User: How can a nanobody grip a site that mixes positively charged side chains with greasy aromatic rings? The target is S-protein homolog 13 (SPH13) from Arabidopsis thaliana.

Target: GRLELKNEISGVASVRKAKLAVRCWSNEDDLGWNMLKPKQSRIWKFTTMNMWPFQKTEFRCQFRSGFGTTNEDVVTVFSVKDGFRKQCGVGGDECFWVAKRDGFYLRRIVKDGGGDSRKKYVDVLKSKWVWKW

Starting nanobody: QVQLQESGGGLVQAGGSLRLSCAASGFTFDDYAMGWYRQAPGKEREFVASISWQGSAYYADSVKGRFTISRDNAKNTVYLQMNSLKPEDTAVYYCARLEFDSWIFTYDYWGQGTQVTVSS

Folding the sequences together gives this model.
């Protein structure tokens, strides 16, 4: 599996306001707080365990931006559960999340039906930023 | 040099209203979130309300529904409208500037404070 978090916050006068603070963890690892600059990504590659009773691959994060936090304090950004993987689009083994000025989005890769070599995607809003400071 | 100057405090009867103002100078006001804190005698300073540079507001549970924070970027001023005041609201009220640094907002400058006294 593959998880990518990308900071695409833009349209602000100060680079400091466009930073994204993230703290992510899985069942085994807590990576602590990290700062993503504009256009920077954090990428995880991992083996999914999708066999009972070991169906526990799950990544959760907290997000802080200059505009606030996500509505839920803790956001699940990847899970091996079928209902979750379908949200990530075709294939479901790769999830791509994007922070923008107005909120936090799931980027879903859609099929290219026209033979165009460029991938197409749709950004689906998951949470507007909520001011909580 | 950054300056924050509070005004509008005073003595008011319970159930009454006051409007606090904080005039800001020495920085680009539009680029900063602002907040109000208060400190009663013998207590630690506590959060009251904050407002983002874009006008989004956040309140302590104890003041929700009674207090409203607002800002006027043309006047470099943040306001706190306080309605339905209670004796428990008696405190010195401080205006503060918030800065987003690393992964938290911090309060890097504070005003001198304005006294609010609510009589029963």
């Amino acid at each position: 599996g593959r998880l990518e978090l990308k900071n695409e916050i833009s349209g602000v006068a100060s680079v400091r306001k466009a930073k994204l603070a993230v703290r992510c963890w899985s069942n085994e690892d807590d990576l602590g707080w990290n700062m993503l600059k504009p256009k920077q990504s954090r990428i995880w590659k991992f083996t999914t365990m999708n066999m009972w009773p070991f169906q526990k691959t799950e990544f959760r994060c907290q997000f802080r931006s200059g505009f606030g936090t996500t509505n839920e304090d803790v956001v699940t950004v990847f899970s091996v559960k079928d209902g979750f993987r379908k949200q990530c689009g075709v294939g479901g083994d790769e999830c791509f999340w994007v922070a923008k000025r107005d909120g936090f989005y799931l980027r879903r890769i859609v099929k290219d039906g026209g033979g165009d070599s460029r991938k197409k995607y749709v950004d689906v809003l998951k949470s507007k930023w909520v001011w909580k400071w | 040099q950054v300056q924050l100057q509070e005004s509008g405090g005073g003595l008011v009867q319970a159930g009454g209203s006051l409007r606090l103002s904080c005039a800001a100078s020495g920085f680009t006001f539009d680029d900063y979130a602002m907040g109000w804190y208060r400190q009663a005698p013998g207590k630690e300073r506590e959060f009251v309300a904050s407002i983002s540079w874009q006008g989004s507001a956040y309140y302590a549970d104890s003041v929700k529904g009674r207090f409203t924070i607002s800002r006027d970027n043309a006047k470099n001023t943040v306001y706190l409208q306080m309605n339905s005041l209670k004796p428990e609201d008696t405190a010195v009220y401080y205006c503060a500037r918030l800065e987003f640094d690393s992964w938290i907002f911090t309060y890097d400058y504070w005003g001198q404070g304005t006294q609010v006294t609510v009589s029963s």

Advisor: It must offer enough in return for the water that both surfaces give up. All structures and outcomes here are computed, and none has been measured. Numbering runs sequentially along each chain, without an antibody scheme. Each round starts from the best design so far, the parent, and is compared with it.

User: What does valine do in place of the binder's Phe105?

Advisor: Phe105, in CDR3, rests against the target's Gly66, Trp131 and Trp133. With the swap, the modelled interface holds about level, so the parent stays. Valine reaches only Trp133, and contacts shift elsewhere. A smaller nonpolar side chain seems tolerable here.

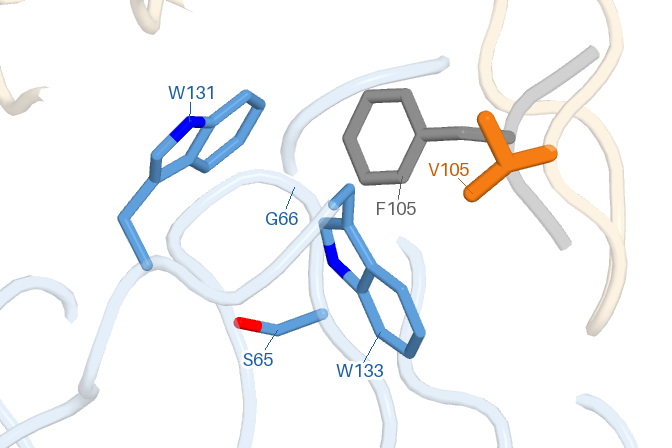
Valine (orange) in place of Phe105 (gray), with the target's Ser65, Gly66, Trp131 and Trp133 (blue). Here and below, any dashes link polar atoms that lie close in one sampled model; the description keeps to bonds found in a majority of the models.

User: And aspartate in place of Gln54?

Advisor: Gln54, in CDR2, lies against the target's Phe67. The modelled interface deteriorates sharply, and no reliable binding arrangement is predicted. A charge held so close to the backbone may be poorly accommodated, but there are no contacts to confirm that.

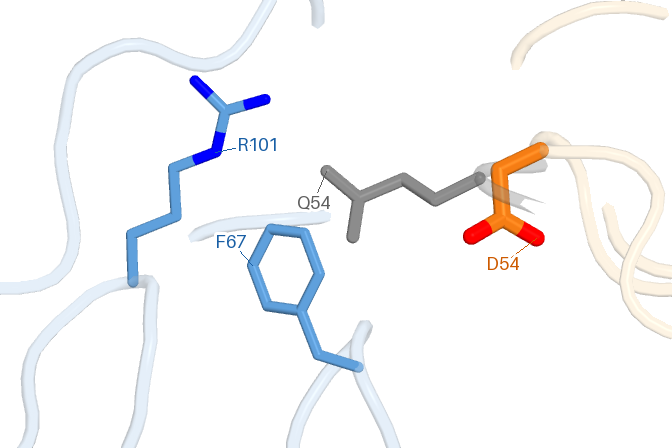
Aspartate in place of Gln54, with the target's Phe67 and Arg101.

User: What about serine in place of Gln54?

Advisor: The parent still has glutamine against the target's Phe67. The modelled interface is essentially unchanged, and the swap is not kept. Serine finds no lasting partner, which suggests that this contact with Phe67 is dispensable.

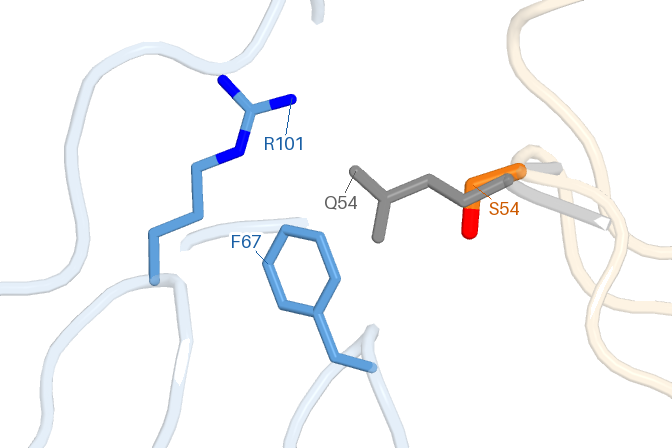
Serine in place of Gln54, with the target's Phe67 and Arg101.

User: And glutamate in place of Gln54?

Advisor: This replaces the amide beside the target's Phe67 with an acid of similar size. The modelled interface improves slightly, making this the parent. Glu54 keeps the Phe67 contact and adds a salt bridge to the target's Arg101, while the binder's Tyr107 gains a hydrogen bond to the target's Trp133 backbone. Being one carbon longer than aspartate probably lets glutamate carry its charge to a partner.

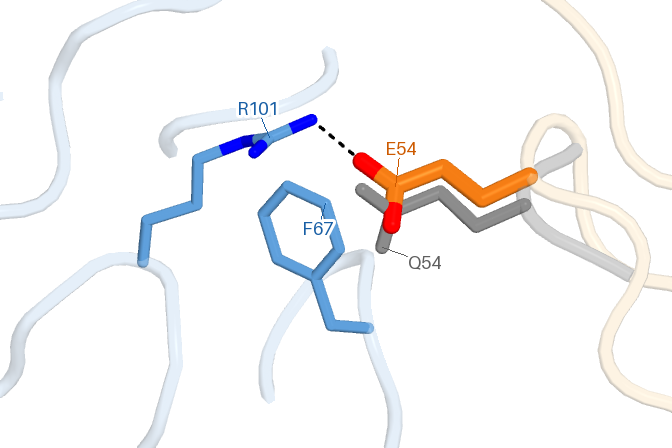
Glutamate in place of Gln54, with the target's Phe67 and Arg101.

User: What happens with aspartate in place of Tyr32 and valine in place of Trp103?

Advisor: Tyr32, in CDR1, leans on the target's Arg16. Trp103, in CDR3, touches the target's Trp33 and hydrogen-bonds through its backbone to Arg64. The modelled interface deteriorates, so neither swap stays.

Val103 preserves those contacts, and Asp32 forms salt bridges with the target's Arg16 and Lys17. However, Lys17 loses its salt bridge to the binder's Asp31 and its contact with the binder's Trp53. The new acid may compete with its neighbour, though the effects of the swaps cannot be separated.

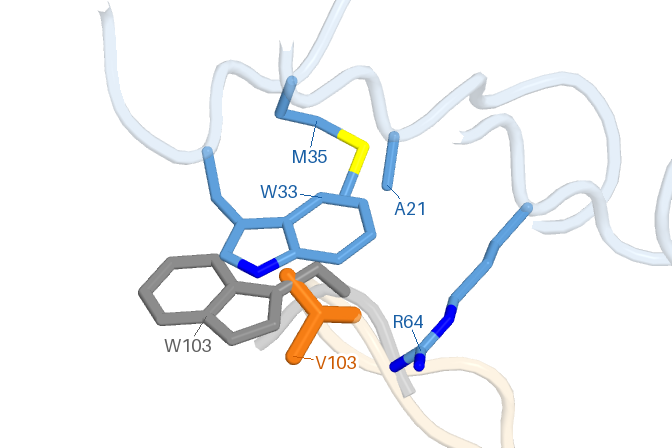
Valine in place of Trp103, with the target's Ala21, Trp33, Met35 and Arg64.

User: How does threonine fare in place of Phe105?

Advisor: In this parent, Phe105 sits against the target's Trp133. The modelled interface deteriorates greatly, leaving no dependable placement of the binder. Threonine is shaped much like the tolerated valine, so its polar hydroxyl is the likely difficulty.

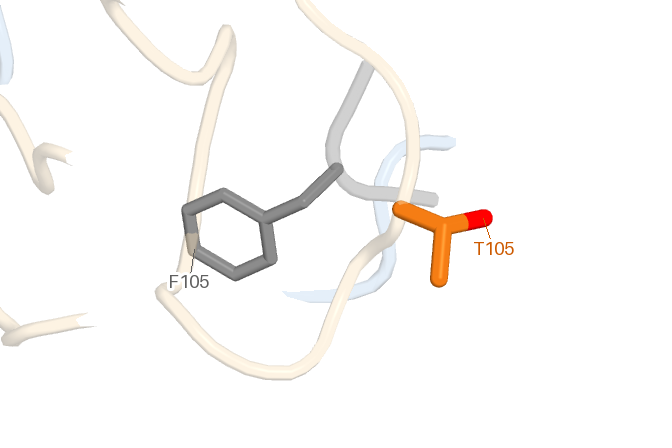
Threonine in place of Phe105, with the old binder laid onto the new pose.

User: What about threonine in place of Ala57, threonine in place of Trp103 and tryptophan in place of Phe105?

Advisor: Ala57, in CDR2, only grazes the target's Trp131. Trp103 meets the target's Trp33 and Arg64, and Phe105 its Trp133. This round, the modelled interface improves slightly, and all three swaps pass into the parent.

Thr57 remains marginal, and Thr103 keeps the Trp33 contact and the backbone bond to Arg64. Trp105 spans the target's Gly66, Trp131 and Trp133. Elsewhere, the binder's Phe100 reaches the target's Met35, while the binder's Tyr107 loses its hydrogen bond. The broader ring may fill the aromatic patch better, but no swap can take the credit alone.

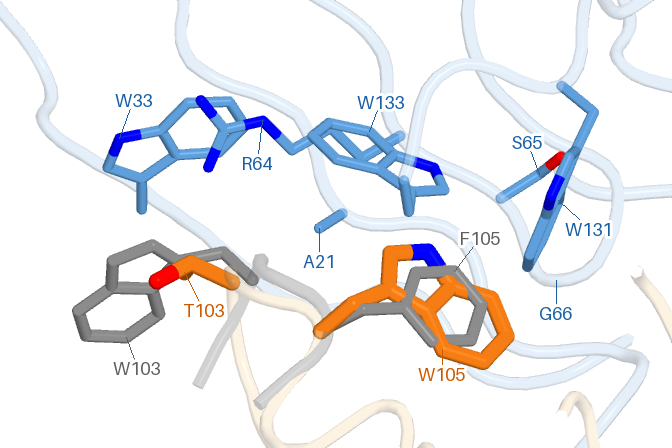
Tryptophan in place of Phe105 and threonine in place of Trp103, with target residues including Trp33, Arg64, Gly66, Trp131 and Trp133.

User: And valine in place of Tyr107?

Advisor: Tyr107, in CDR3, now just brushes the target's Trp133. Little changes in the modelled interface, and the parent stands. Valine has no persistent contact. The binder's Ile104 meets Trp133, while its Leu98 leaves the target's Trp131 and Trp133. The tyrosine appears to contribute little in this parent.

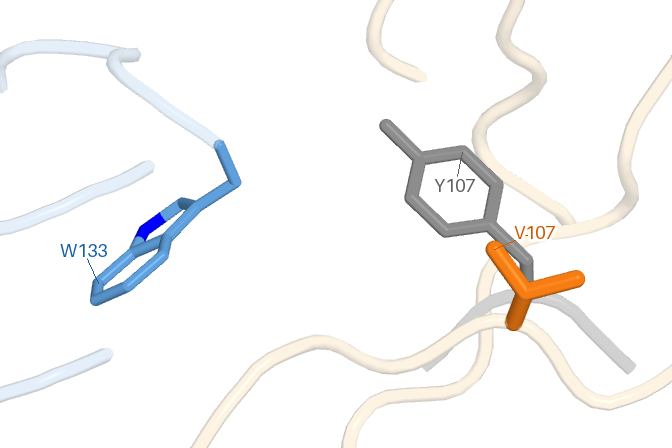
Valine in place of Tyr107, with the target's Trp133.

User: What does phenylalanine do in place of Ile104?

Advisor: Ile104, in CDR3, hardly reaches the target's Arg64. The modelled interface stays about the same, so isoleucine remains. The new ring lies against Arg64, but the binder's Leu98 and Phe100 lose touch with the target's Trp131 and Met35, respectively. Gains and losses may cancel.

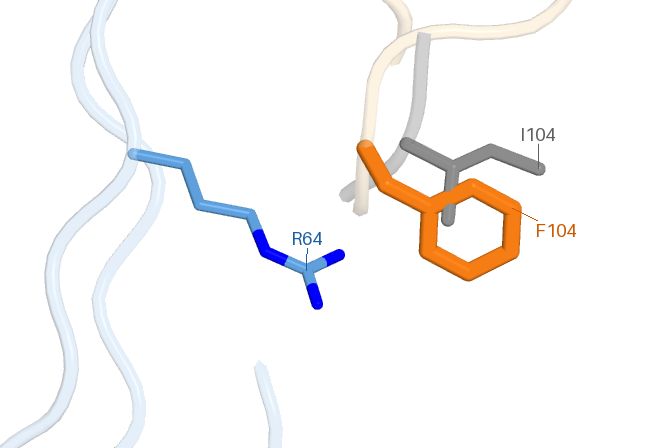
Phenylalanine in place of Ile104, with the target's Arg64.

User: How about lysine in place of Glu54 with alanine in place of Thr57?

Advisor: Glu54 touches the target's Phe67 and pairs with its Arg101, while Thr57 skims its Trp131. The modelled interface deteriorates severely, with no trustworthy arrangement to inspect. Repulsion between lysine and Arg101 is plausible, although this round does not isolate it.

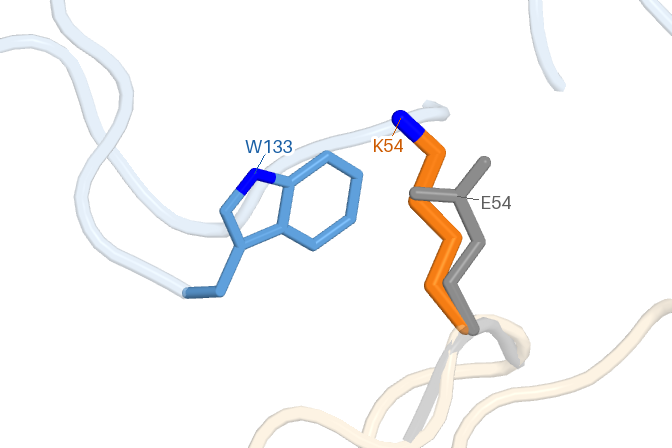
Lysine in place of Glu54, with the target's Trp133 and the old binder laid onto the new pose.

User: And tryptophan in place of Ser52, alanine in place of Thr57 and phenylalanine in place of Trp105?

Advisor: Ser52, in CDR2, sits against the target's Trp131, which Thr57 grazes. Trp105 covers the target's Gly66, Trp131 and Trp133. The modelled interface deteriorates steeply, and the binder's placement becomes uncertain. Ala57 and Phe105 are both accommodated in earlier parents, so crowding by the bulky Trp52 is the main suspect, though unproven.

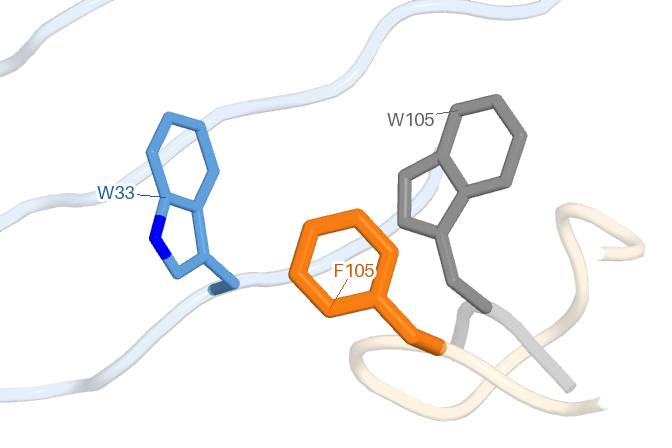
Phenylalanine in place of Trp105, with the target's Trp33 and the old binder laid onto the new pose.

User: What happens with aspartate in place of Ile104?

Advisor: Isoleucine still makes only glancing contact with the target's Arg64. Here the modelled interface improves, and the swap joins the parent. Asp104 lies against Arg64 and forms a salt bridge with it, although the binder's Phe100 loses the target's Met35. Since phenylalanine also touches Arg64 without benefit, charge pairing probably explains the gain.

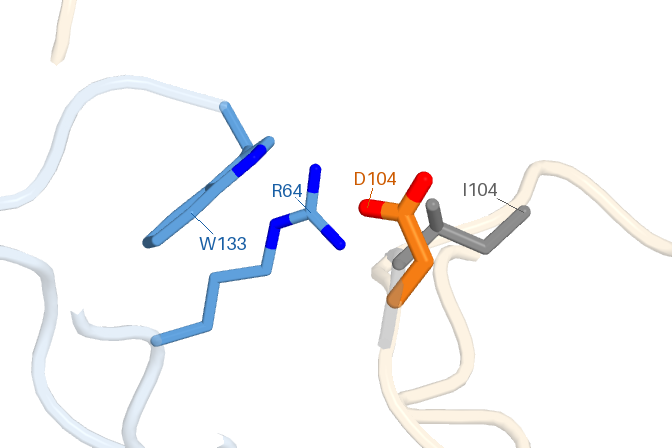
Aspartate in place of Ile104, with the target's Arg64 and Trp133.

User: And lysine in place of Ile51?

Advisor: Ile51, in CDR2, scarcely meets the target's Trp131. The modelled interface deteriorates, and the swap is dropped. Lysine is equally peripheral, yet the binder's Glu54 loses its salt bridge, and its Asp31 and Thr103 no longer nestle against the target's Lys17 and Ala21, respectively. The effect looks indirect, perhaps because isoleucine supports the loop's shape.

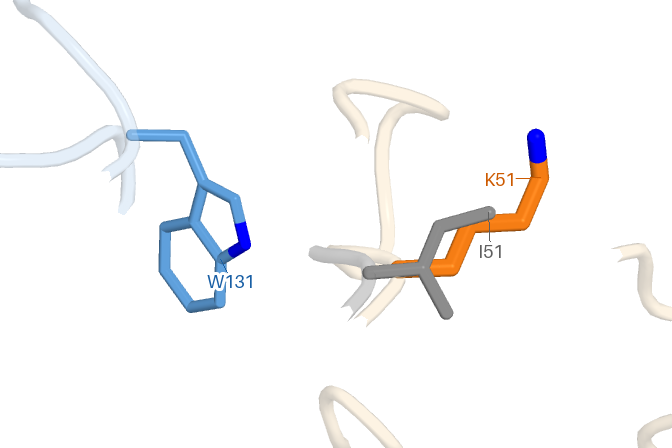
Lysine in place of Ile51, with the target's Trp131.

User: What about asparagine in place of Trp105?

Advisor: Trp105 covers the target's Gly66, Trp131 and Trp133, and in this parent hydrogen-bonds to its Ser65 backbone. The modelled interface deteriorates heavily, and no credible complex emerges. As with threonine, a small polar side chain seems ill suited to this aromatic patch.

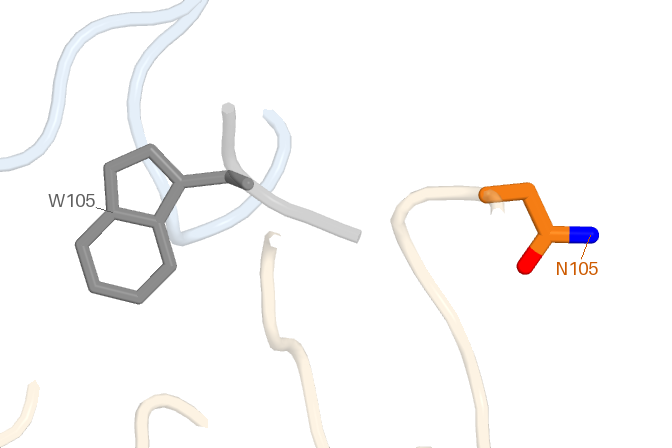
Asparagine in place of Trp105, with the old binder laid onto the new pose.

User: Which design ranks highest overall?

Advisor: The one carrying Glu54, Thr57, Thr103, Asp104 and Trp105. Its modelled interface improves greatly on the starting one, and is predicted with moderate confidence.

Its sequence: QVQLQESGGGLVQAGGSLRLSCAASGFTFDDYAMGWYRQAPGKEREFVASISWEGSTYYADSVKGRFTISRDNAKNTVYLQMNSLKPEDTAVYYCARLEFDSTDWTYDYWGQGTQVTVSS

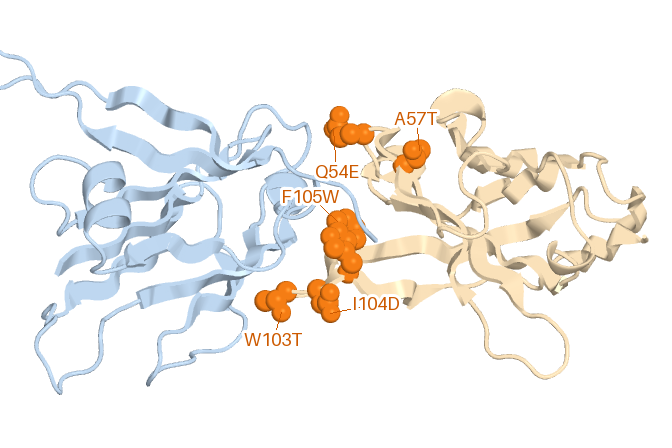
The whole final complex, with the target pale blue, the binder pale orange and side chains that differ from the start as orange spheres.

User: So what does this target want from a binder?

Advisor: The predictions favor nonpolar cover for the target's Trp131 and Trp133. The binder's Trp105 supplies it alongside Phe47, Tyr58 and Leu98, with small residues such as Ala33, Ser52 and Ser56 fitting against Trp131.

They also favor acids that reach the target's positive charges: Glu54 for Arg101 and Asp104 for Arg64. The binder's Asp31 and Glu99 likewise pair with Lys17 and Arg16, and its Trp53 and Phe100 lie against the target's Gly66, though no swap tests these. Binder position 103 bonds through its backbone and seems not to need a large ring.

The predictions argue against small polar residues at binder position 105, aspartate at 54 and lysine at 51. Less certainly, they also disfavor a positive charge at 54 and bulk at 52.